The target is the 2'-5' RNA ligase from Lentilactobacillus.

Target sequence: MMRSILIFPKLKNIELIQDVRKEIDPLYPHIRPHISLVFPFDSAAPDHDLIDQLSTTLASFPSFDATFSRVTGDPRSGYIWLAANKGRAEIQSIHDQLYSNPLLAPFKRNDLPYIPHITIGQVQSRKQAQIEISKLQLKGFHCSTRINTVSIERILESDDSDEFYQQKLI

Starting minibinder: RRRRRRSRLFRRMLRAYELAQRFMGRGSPEIAAFRRTLDRIEAGELSEDEQADSFLAFLNSVRAAGPGRLLRMLFF

Predicted structure:
């Protein structure tokens, strides 16, 4: 069963992000803008075990403000994203606490540094990625939100996101 | 021969290879070609830029022919 744990940020200017994703993000039709906390994993763990772990881990985690304004990415994989500024440490802390749990620890990535971000594109060459990053940096993206909810999704056979649980922060 | 420290990029490519075998099958021509690329990297035959280009070529083949669930697992 393919699942992930993520934030779906509520952004006033979300359409600026969606306009970019429509052109260069193949995930645009499948999932709305999001911040990954636990990357997609395949496991047999029951949904209620994941829900209980999420609830226990975040029971006393305070809501916080976050901003996303820096366009960068990983040109070597063709990825383009908005990196977190304000709220980066809090997002990192949630990520670290979730992966410290034995249910999730086996799926922790050691091949990639964790950079809190919202993906906005996936392109097919390093040169295209560098060009797109430079173009988008000139647009001056600035997205602000208050993060008060962490979600669990199921990734369906259609590749669509099915958000089936929401954990409120305090 | 001393064991070389594997680069972060090479570790990403190894993980991608292991996952792709589960979703695309071990007999897939794309998997076989990628295995040969990994062998050439271990032999010191590819620059970092060539490794990155080869990884992106593999990702593009997954985007074209593989299940989208594999793409979700290959990226953060």
């Amino acid at each position: 069963m393919m699942r992930s744990i993520l934030i779906f940020p509520k952004l006033k200017n979300i359409e600026l992000i969606q306009d970019v994703r429509k052109e260069i993000d193949p995930l645009y039709p499948h999932i709305r803008p999001h911040i990954s906390l636990v990357f997609p994993f395949d496991s047999a763990a029951p949904d209620h075990d994941l829900i209980d772990q999420l609830s226990t881990t975040l029971a006393s985690f305070p809501s916080f403000d976050a901003t996303f304004s820096r366009v960068t990415g990983d040109p070597r994989s063709g990825y383009i994203w908005l990196a977190a500024n304000k709220g980066r440490a809090e997002i990192q802390s949630i990520h670290d606490q979730l992966y410290s749990n034995p249910l999730l620890a086996p799926f922790k990535r050691n091949d990639l540094p964790y950079i809190p971000h919202i993906t906005i594109g996936q392109v097919q060459s390093r040169k295209q990625a560098q060009i797109e990053i430079s173009k988008l940096q000139l647009k001056g993206f600035h997205c602000s939100t208050r993060i008060n909810t962490v979600s669990i999704e199921r990734i369906l056979e259609s590749d669509d996101s099915d958000e089936f649980y929401q954990q409120k922060l305090i | 021969r001393r064991r070389r420290r594997r680069s972060r990029l090479f570790r990403r490519m190894l993980r991608a290879y292991e996952l792709a075998q589960r979703f695309m099958g071990r007999g897939s021509p794309e998997i076989a070609a990628f295995r040969r690329t990994l062998d050439r990297i271990e032999a010191g035959e590819l620059s970092e830029d060539e490794q990155a280009d080869s990884f992106l070529a593999f990702l593009n083949s997954v985007r074209a022919a593989g299940p989208g669930r594999l793409l979700r697992m290959l990226f953060f």

All structures and binding outcomes here are computed predictions, not laboratory measurements.

## Mutant 1: R63D, R72K, F76P

Binder R63 grazed target Q122, while R72 lay against target L27, P40 and I155 and paired with E153. The binder's last residue, F76, touched target F39, Y79, W81, L112 and H117. Predicted binding was much weaker, and the starting design remained the incumbent. No reliable pose emerged, so the loss could not be traced to any one replacement.

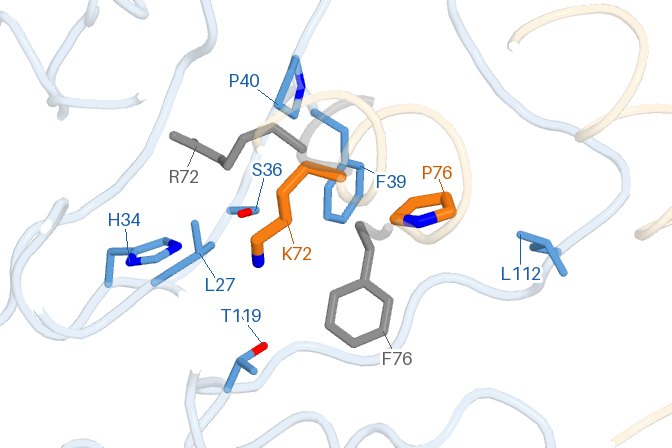
R72K and F76P near target L27, F39, P40 and L112, with old side chains gray, new ones orange and target residues blue. Here and below, any dashes link polar atoms that lie close in one sampled model; the text counts only contacts that most of the models share.

## Mutant 2: R8Q, L9I

In the binder's first helix, R8 rested on target D111 and P113, and L9 brushed target R76. Predicted binding hardly moved, and the incumbent stayed. Both new side chains only skimmed the target, suggesting that these positions contributed little.

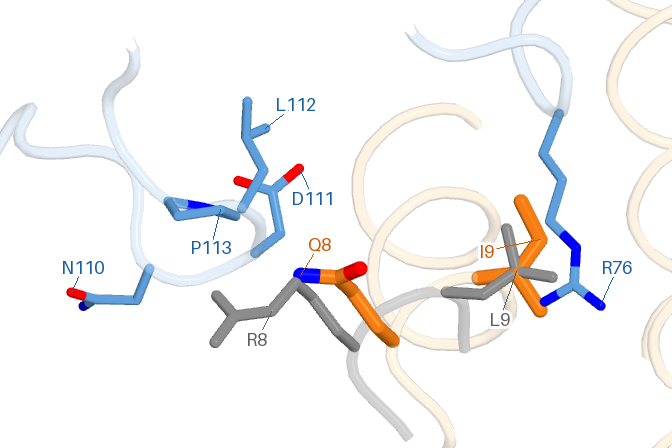
R8Q and L9I with target R76, D111, L112 and P113.

## Mutant 3: R8H, L56H, M73D

Besides R8, this changed binder L56, which lay in helix 3 across target R76, S77 and Q124 to R126, and M73, which met target M2 and F41 from helix 4. The mutant was dropped with far weaker predicted binding. H8 made little contact, H56 hydrogen-bonded to the target backbone, and D73 kept none of methionine's packing. The new polar bonds may not have repaid the lost hydrophobic contact.

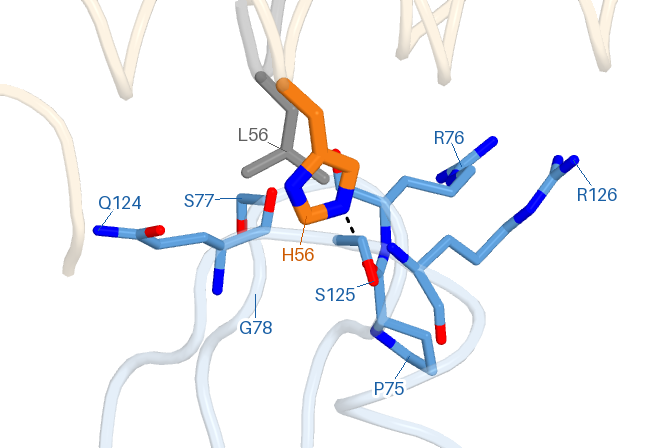
L56H among target P75, R76, S77, Q124 and R126.

## Mutant 4: F75L, F76P

In the binder's tail, F75 leaned on target Y79, beside F76 and its largely aromatic partners. Predicted binding was stronger, making this the incumbent. L75 kept target Y79, added a backbone hydrogen bond to it and reached Q122, while P76 retained target F39 and L112. Smaller residues and a stiffer terminus may have seated the tail better. F76P alone was therefore unlikely to explain mutant 1.

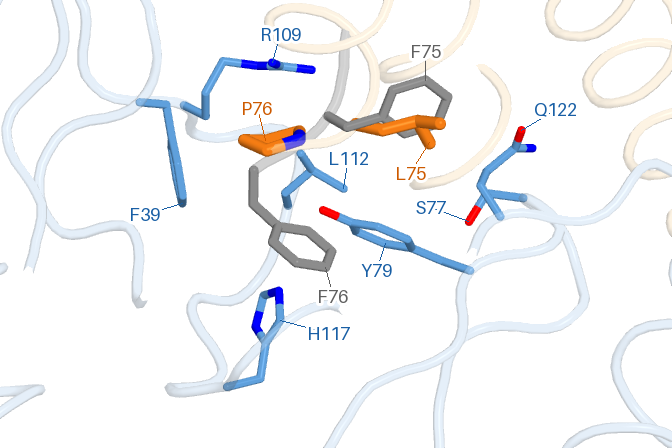
F75L and F76P beside target F39, Y79, L112 and Q122.

## Mutant 5: R63K, R69K, L75E

Binder R63 now touched target P26 and hydrogen-bonded to Q122. R69 lay along target M2, I155 and E157 and paired with D159, and L75 sat on target Y79 and Q122. All three replacements were carried forward, as predicted binding was stronger again. K63 stayed by target P26 and Q122, K69 moved its salt bridge to target E157, and E75 shifted to target L27, its backbone bonding to R109. Lysine preserved the positive charge facing an acidic stretch, but the source of the gain was unclear.

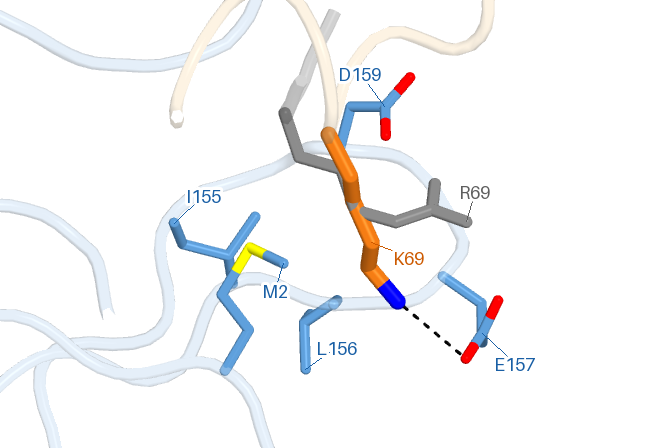
R69K with target M2, I155, E157 and D159.

## Mutant 6: R11L, D53E, R72W, L74Q

Binder R11 hydrogen-bonded to the target N110 backbone and touched D111, D53 paired with target R126, R72 paired with target E153, and L74 grazed target Y79 and R109. This set gave much weaker predicted binding and was discarded. L11 lost the hydrogen bond, E53 had no stable partner, and Q74 remained marginal. W72 spread over target L27, I31 and I155 but could not pair with E153. The missing salt bridges were plausible causes.

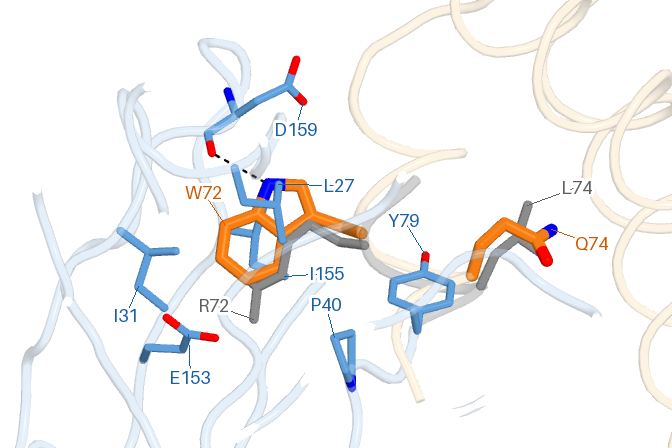
R72W and L74Q near target L27, I31, Y79, E153 and I155.

## Mutant 7: R8F, L56K, M73S

Binder R8 touched target D111 to P113, L56 covered target R76, S77, S125 and R126, and M73 met target M2 and P40. Predicted binding came out weaker, leaving the incumbent in place. F8 kept the same neighbours, but K56 turned away from target R76 and R126, perhaps repelled by them, and S73 made only faint contact. As in mutant 3, polar residues at 56 and 73 seemed poor substitutes for hydrophobic ones.

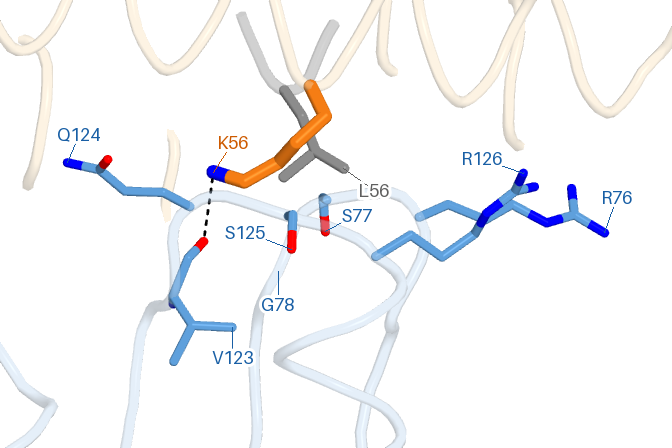
L56K with target R76, S77, V123, Q124 and R126.

## Mutant 8: L56I, G68F

Binder L56 lay between target R76 and R126, and G68 offered only a backbone hydrogen bond to target D159. Predicted binding was essentially unchanged, so neither replacement was kept. I56 held leucine's contacts and added target Q124, while F68 reached target H30. Both hydrophobic residues appeared to fit, though contacts lost by binder R8, R11 and K69 may have offset any benefit.

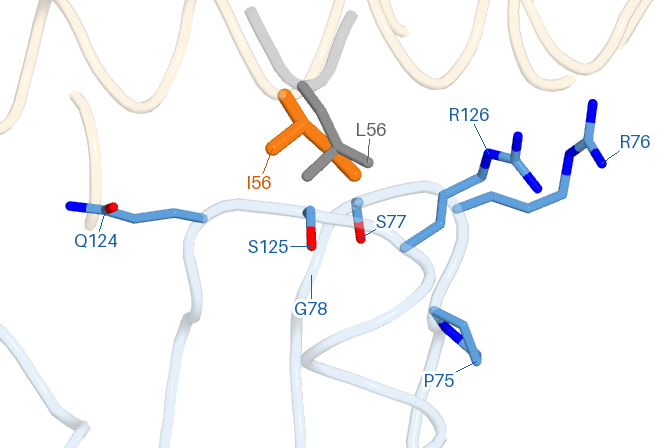
L56I amid target R76, S77, Q124, S125 and R126.

## Mutant 9: R15H, R72K

Binder R15 sat against the like-charged target R109, and R72 combined nonpolar packing with its salt bridge to target E153. The incumbent held, as predicted binding was weaker. H15 moved to target D111, and K72 lost target P40 and E153. Easing repulsion at 15 might have been expected to help, so suspicion fell on lysine, which lacks arginine's reach and broad charged head.

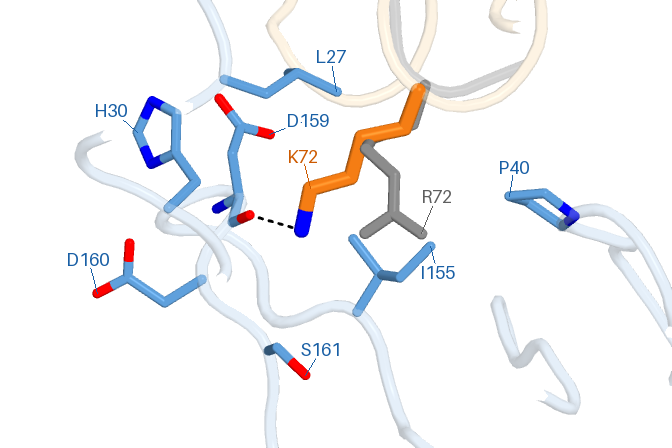
R72K near target L27, P40, I155 and D159.

## Mutant 10: D49Y, L56G, K63Y, R72N

Binder D49 paired with target R126, L56 packed beside it, K63 touched target P26 and Q122, and R72 paired with target E153. Predicted binding was far weaker, and the mutant was set aside. No dependable pose was found. Removing charged partners at separate sites, while putting flexible glycine into helix 3, probably took away too much at once.

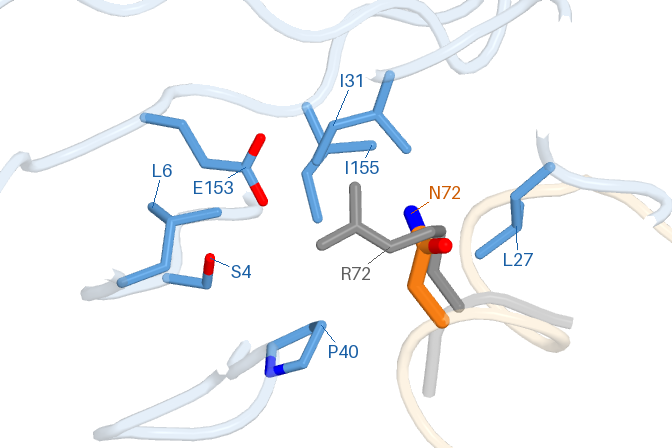
R72N with target L27, P40, E153 and I155.

## Mutant 11: L56I, M73F

Binder L56 still lay between the target's R76 and R126, and M73 rested on target M2 and P40. Stronger predicted binding made this pair the incumbent. I56 again added target Q124, F73 extended to target F41, and binder R22 gained a salt bridge to target D42. Because L56I had brought no gain alongside G68F, the aromatic ring on this hydrophobic patch was the likelier contributor, though it was not tested alone.

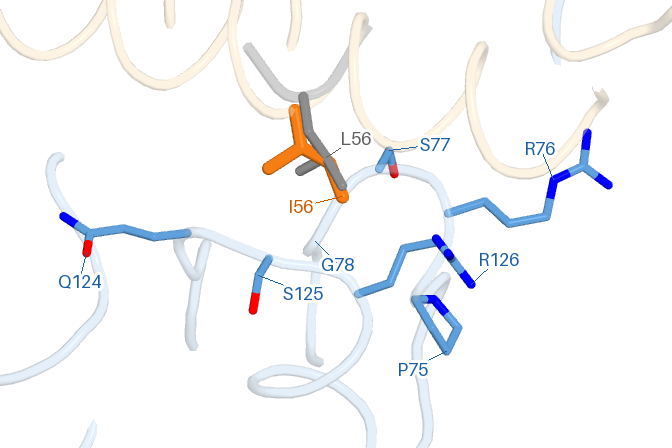
L56I against target R76, S77, Q124 and R126.

## Mutant 12: L9A, A52D, F73W

Binder L9 brushed target R76, A52 sat against target R76 and R126, and F73 covered target M2, P40 and F41. Predicted binding proved much weaker, and nothing was kept. The contacts did not readily explain this, since D52 paired with both arginines and W73 added target D42. Burying aspartate may have been costly, or tryptophan may have crowded its neighbours, as binder F23 lost target M2.

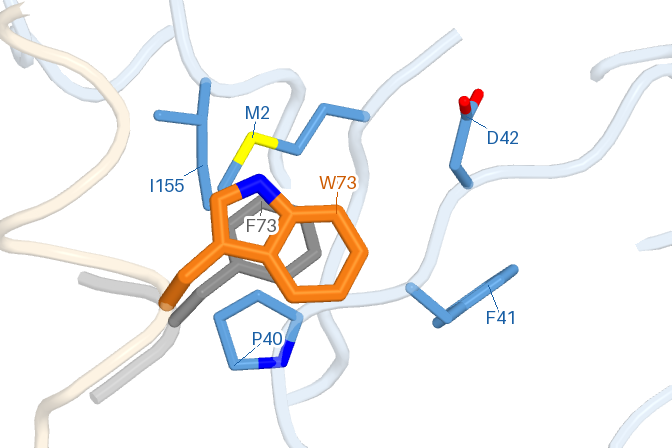
F73W beside target M2, P40, F41 and D42.

## Mutant 13: R15K, D53N, P76I

Binder R15 touched target R109 and D111, and D53 paired with target R126. P76 rested on target Y79 and W81, with a backbone bond to H117. The result was far weaker predicted binding, so the incumbent stayed. K15 and I76 largely preserved their contacts, whereas neutral N53 only grazed target R126. Together with mutant 6, this suggested that both the charge and the length of aspartate mattered.

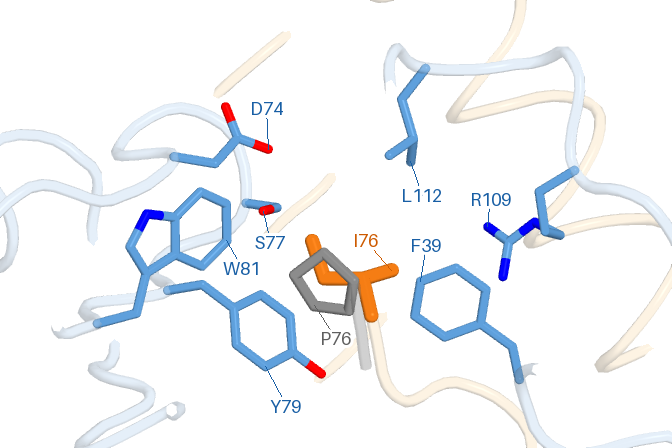
P76I with target Y79, W81 and L112.

## Mutant 14: R12S, F73E

Binder R12 paired with target D74, hydrogen-bonded to S77 and touched D111 and L112, close to R109. F73 occupied the target's M2, P40 and F41 patch. Weaker predicted binding ruled the mutant out. S12 bonded to target D111 but lost D74, and E73 kept only target M2. A carboxylate probably suited that nonpolar patch poorly, although R12S could have shared the blame.

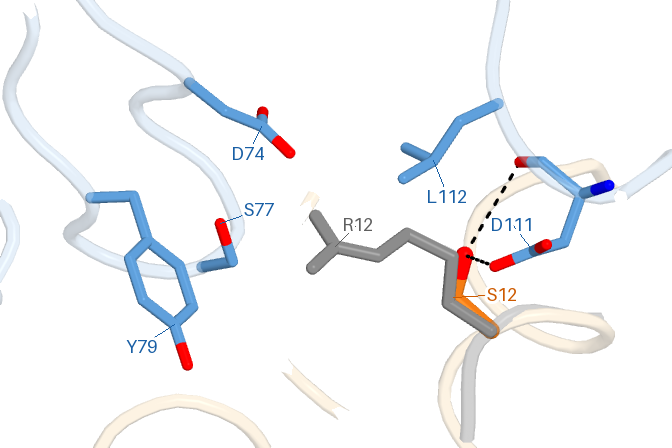
R12S near target D74, S77, D111 and L112.

## Mutant 15: R5G, R8L, P67A, G68F

Binder R5 had no lasting target contact, R8 touched target D111 to P113, P67 skimmed target D159, and G68 bonded to that aspartate through its backbone. Predicted binding was stronger, and this became the incumbent. G5 and A67 stayed clear of the target, L8 touched only target D111, and F68 covered target P26, L27, H30 and D159. The ring reached further than in mutant 8, perhaps freed by removal of the adjacent proline, but no replacement was isolated.

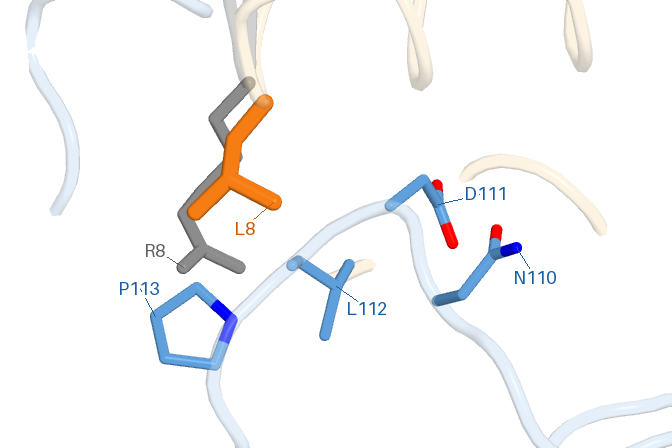
R8L next to target D111, L112 and P113.

## Mutant 16: I31V, E75R

Binder I31, in helix 2, lay off the interface. E75 touched target L27 and hydrogen-bonded to H34 and the R109 backbone or side chain. Predicted binding stayed about level, and the incumbent was retained. V31 remained out of contact, while R75 kept target L27 and R109 and paired with D25. The site apparently offered partners for either charge.

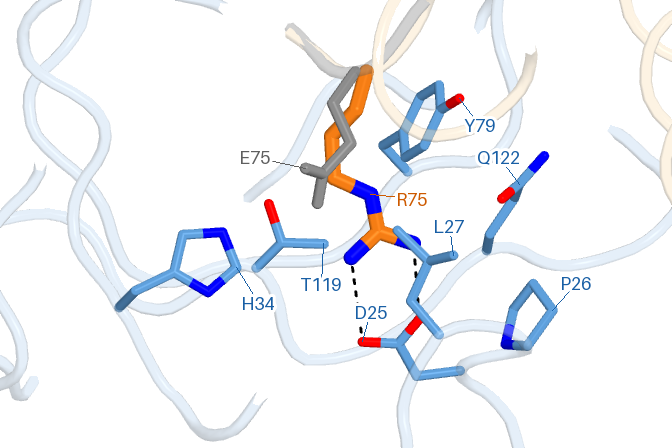
E75R with target D25, L27, H34 and T119.

## Mutant 17: L8E, R11L, R12Q

Binder L8, R11 and R12 all touched target D111, with R11 also bonding to target N110 and R12 to target D74 and S77. There was no appreciable change in predicted binding, and the replacements were not adopted. E8 made little contact, and L11 and Q12 kept packing but lost those polar bonds. This face of helix 1 seemed dispensable in its details, pointing toward F73E in mutant 14 and away from R11L in mutant 6.

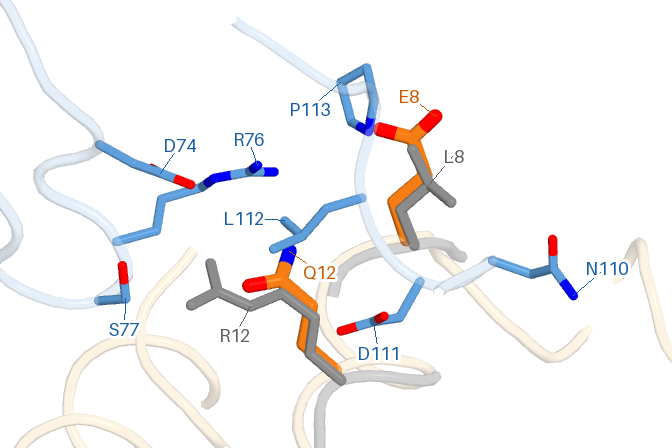
R12Q and L8E near target D74, S77, D111 and L112.

## What the target wants

The best design was mutant 15, with a confidently modelled interface and far stronger predicted binding than the start. It carried R5G, R8L, L56I, R63K, P67A, G68F, R69K, M73F, F75E and F76P.

Final sequence: RRRRGRSLLFRRMLRAYELAQRFMGRGSPEIAAFRRTLDRIEAGELSEDEQADSFIAFLNSVKAAGAFKLLRFLEP

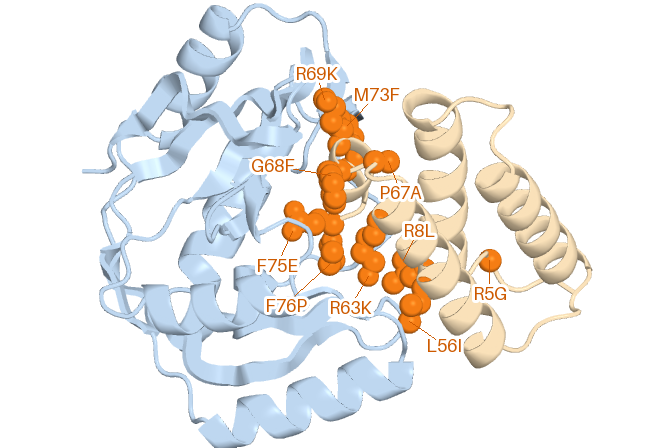
The final complex, with the target pale blue, the binder pale orange and side chains that differ from the start as orange spheres.

The predictions favored an interface carried by binder helices 3 and 4, though replacements always came in groups, so each preference is an inference. Helix 3 did best with aspartates at 49 and 53 facing target R126, alanine at 52, and isoleucine or leucine at 56 between target R76 and R126.

In helix 4, they favored phenylalanine at 73 on target M2, P40 and F41, and arginine at 72, packing on target L27 and P40 while pairing with E153. The best design also placed phenylalanine at 68 over target P26, L27 and H30, and a positive charge at 69 by target E157 and D159. Proline suited binder position 76, position 75 accepted either charge, and positions 8, 9, 11 and 12 were forgiving.

The changes to avoid, judging by predicted binding, were polar residues at 56 or 73, glycine at 56, and any replacement of D53 or R72. Aspartate at 52 and tryptophan at 73 were also suspect, despite the contacts they added.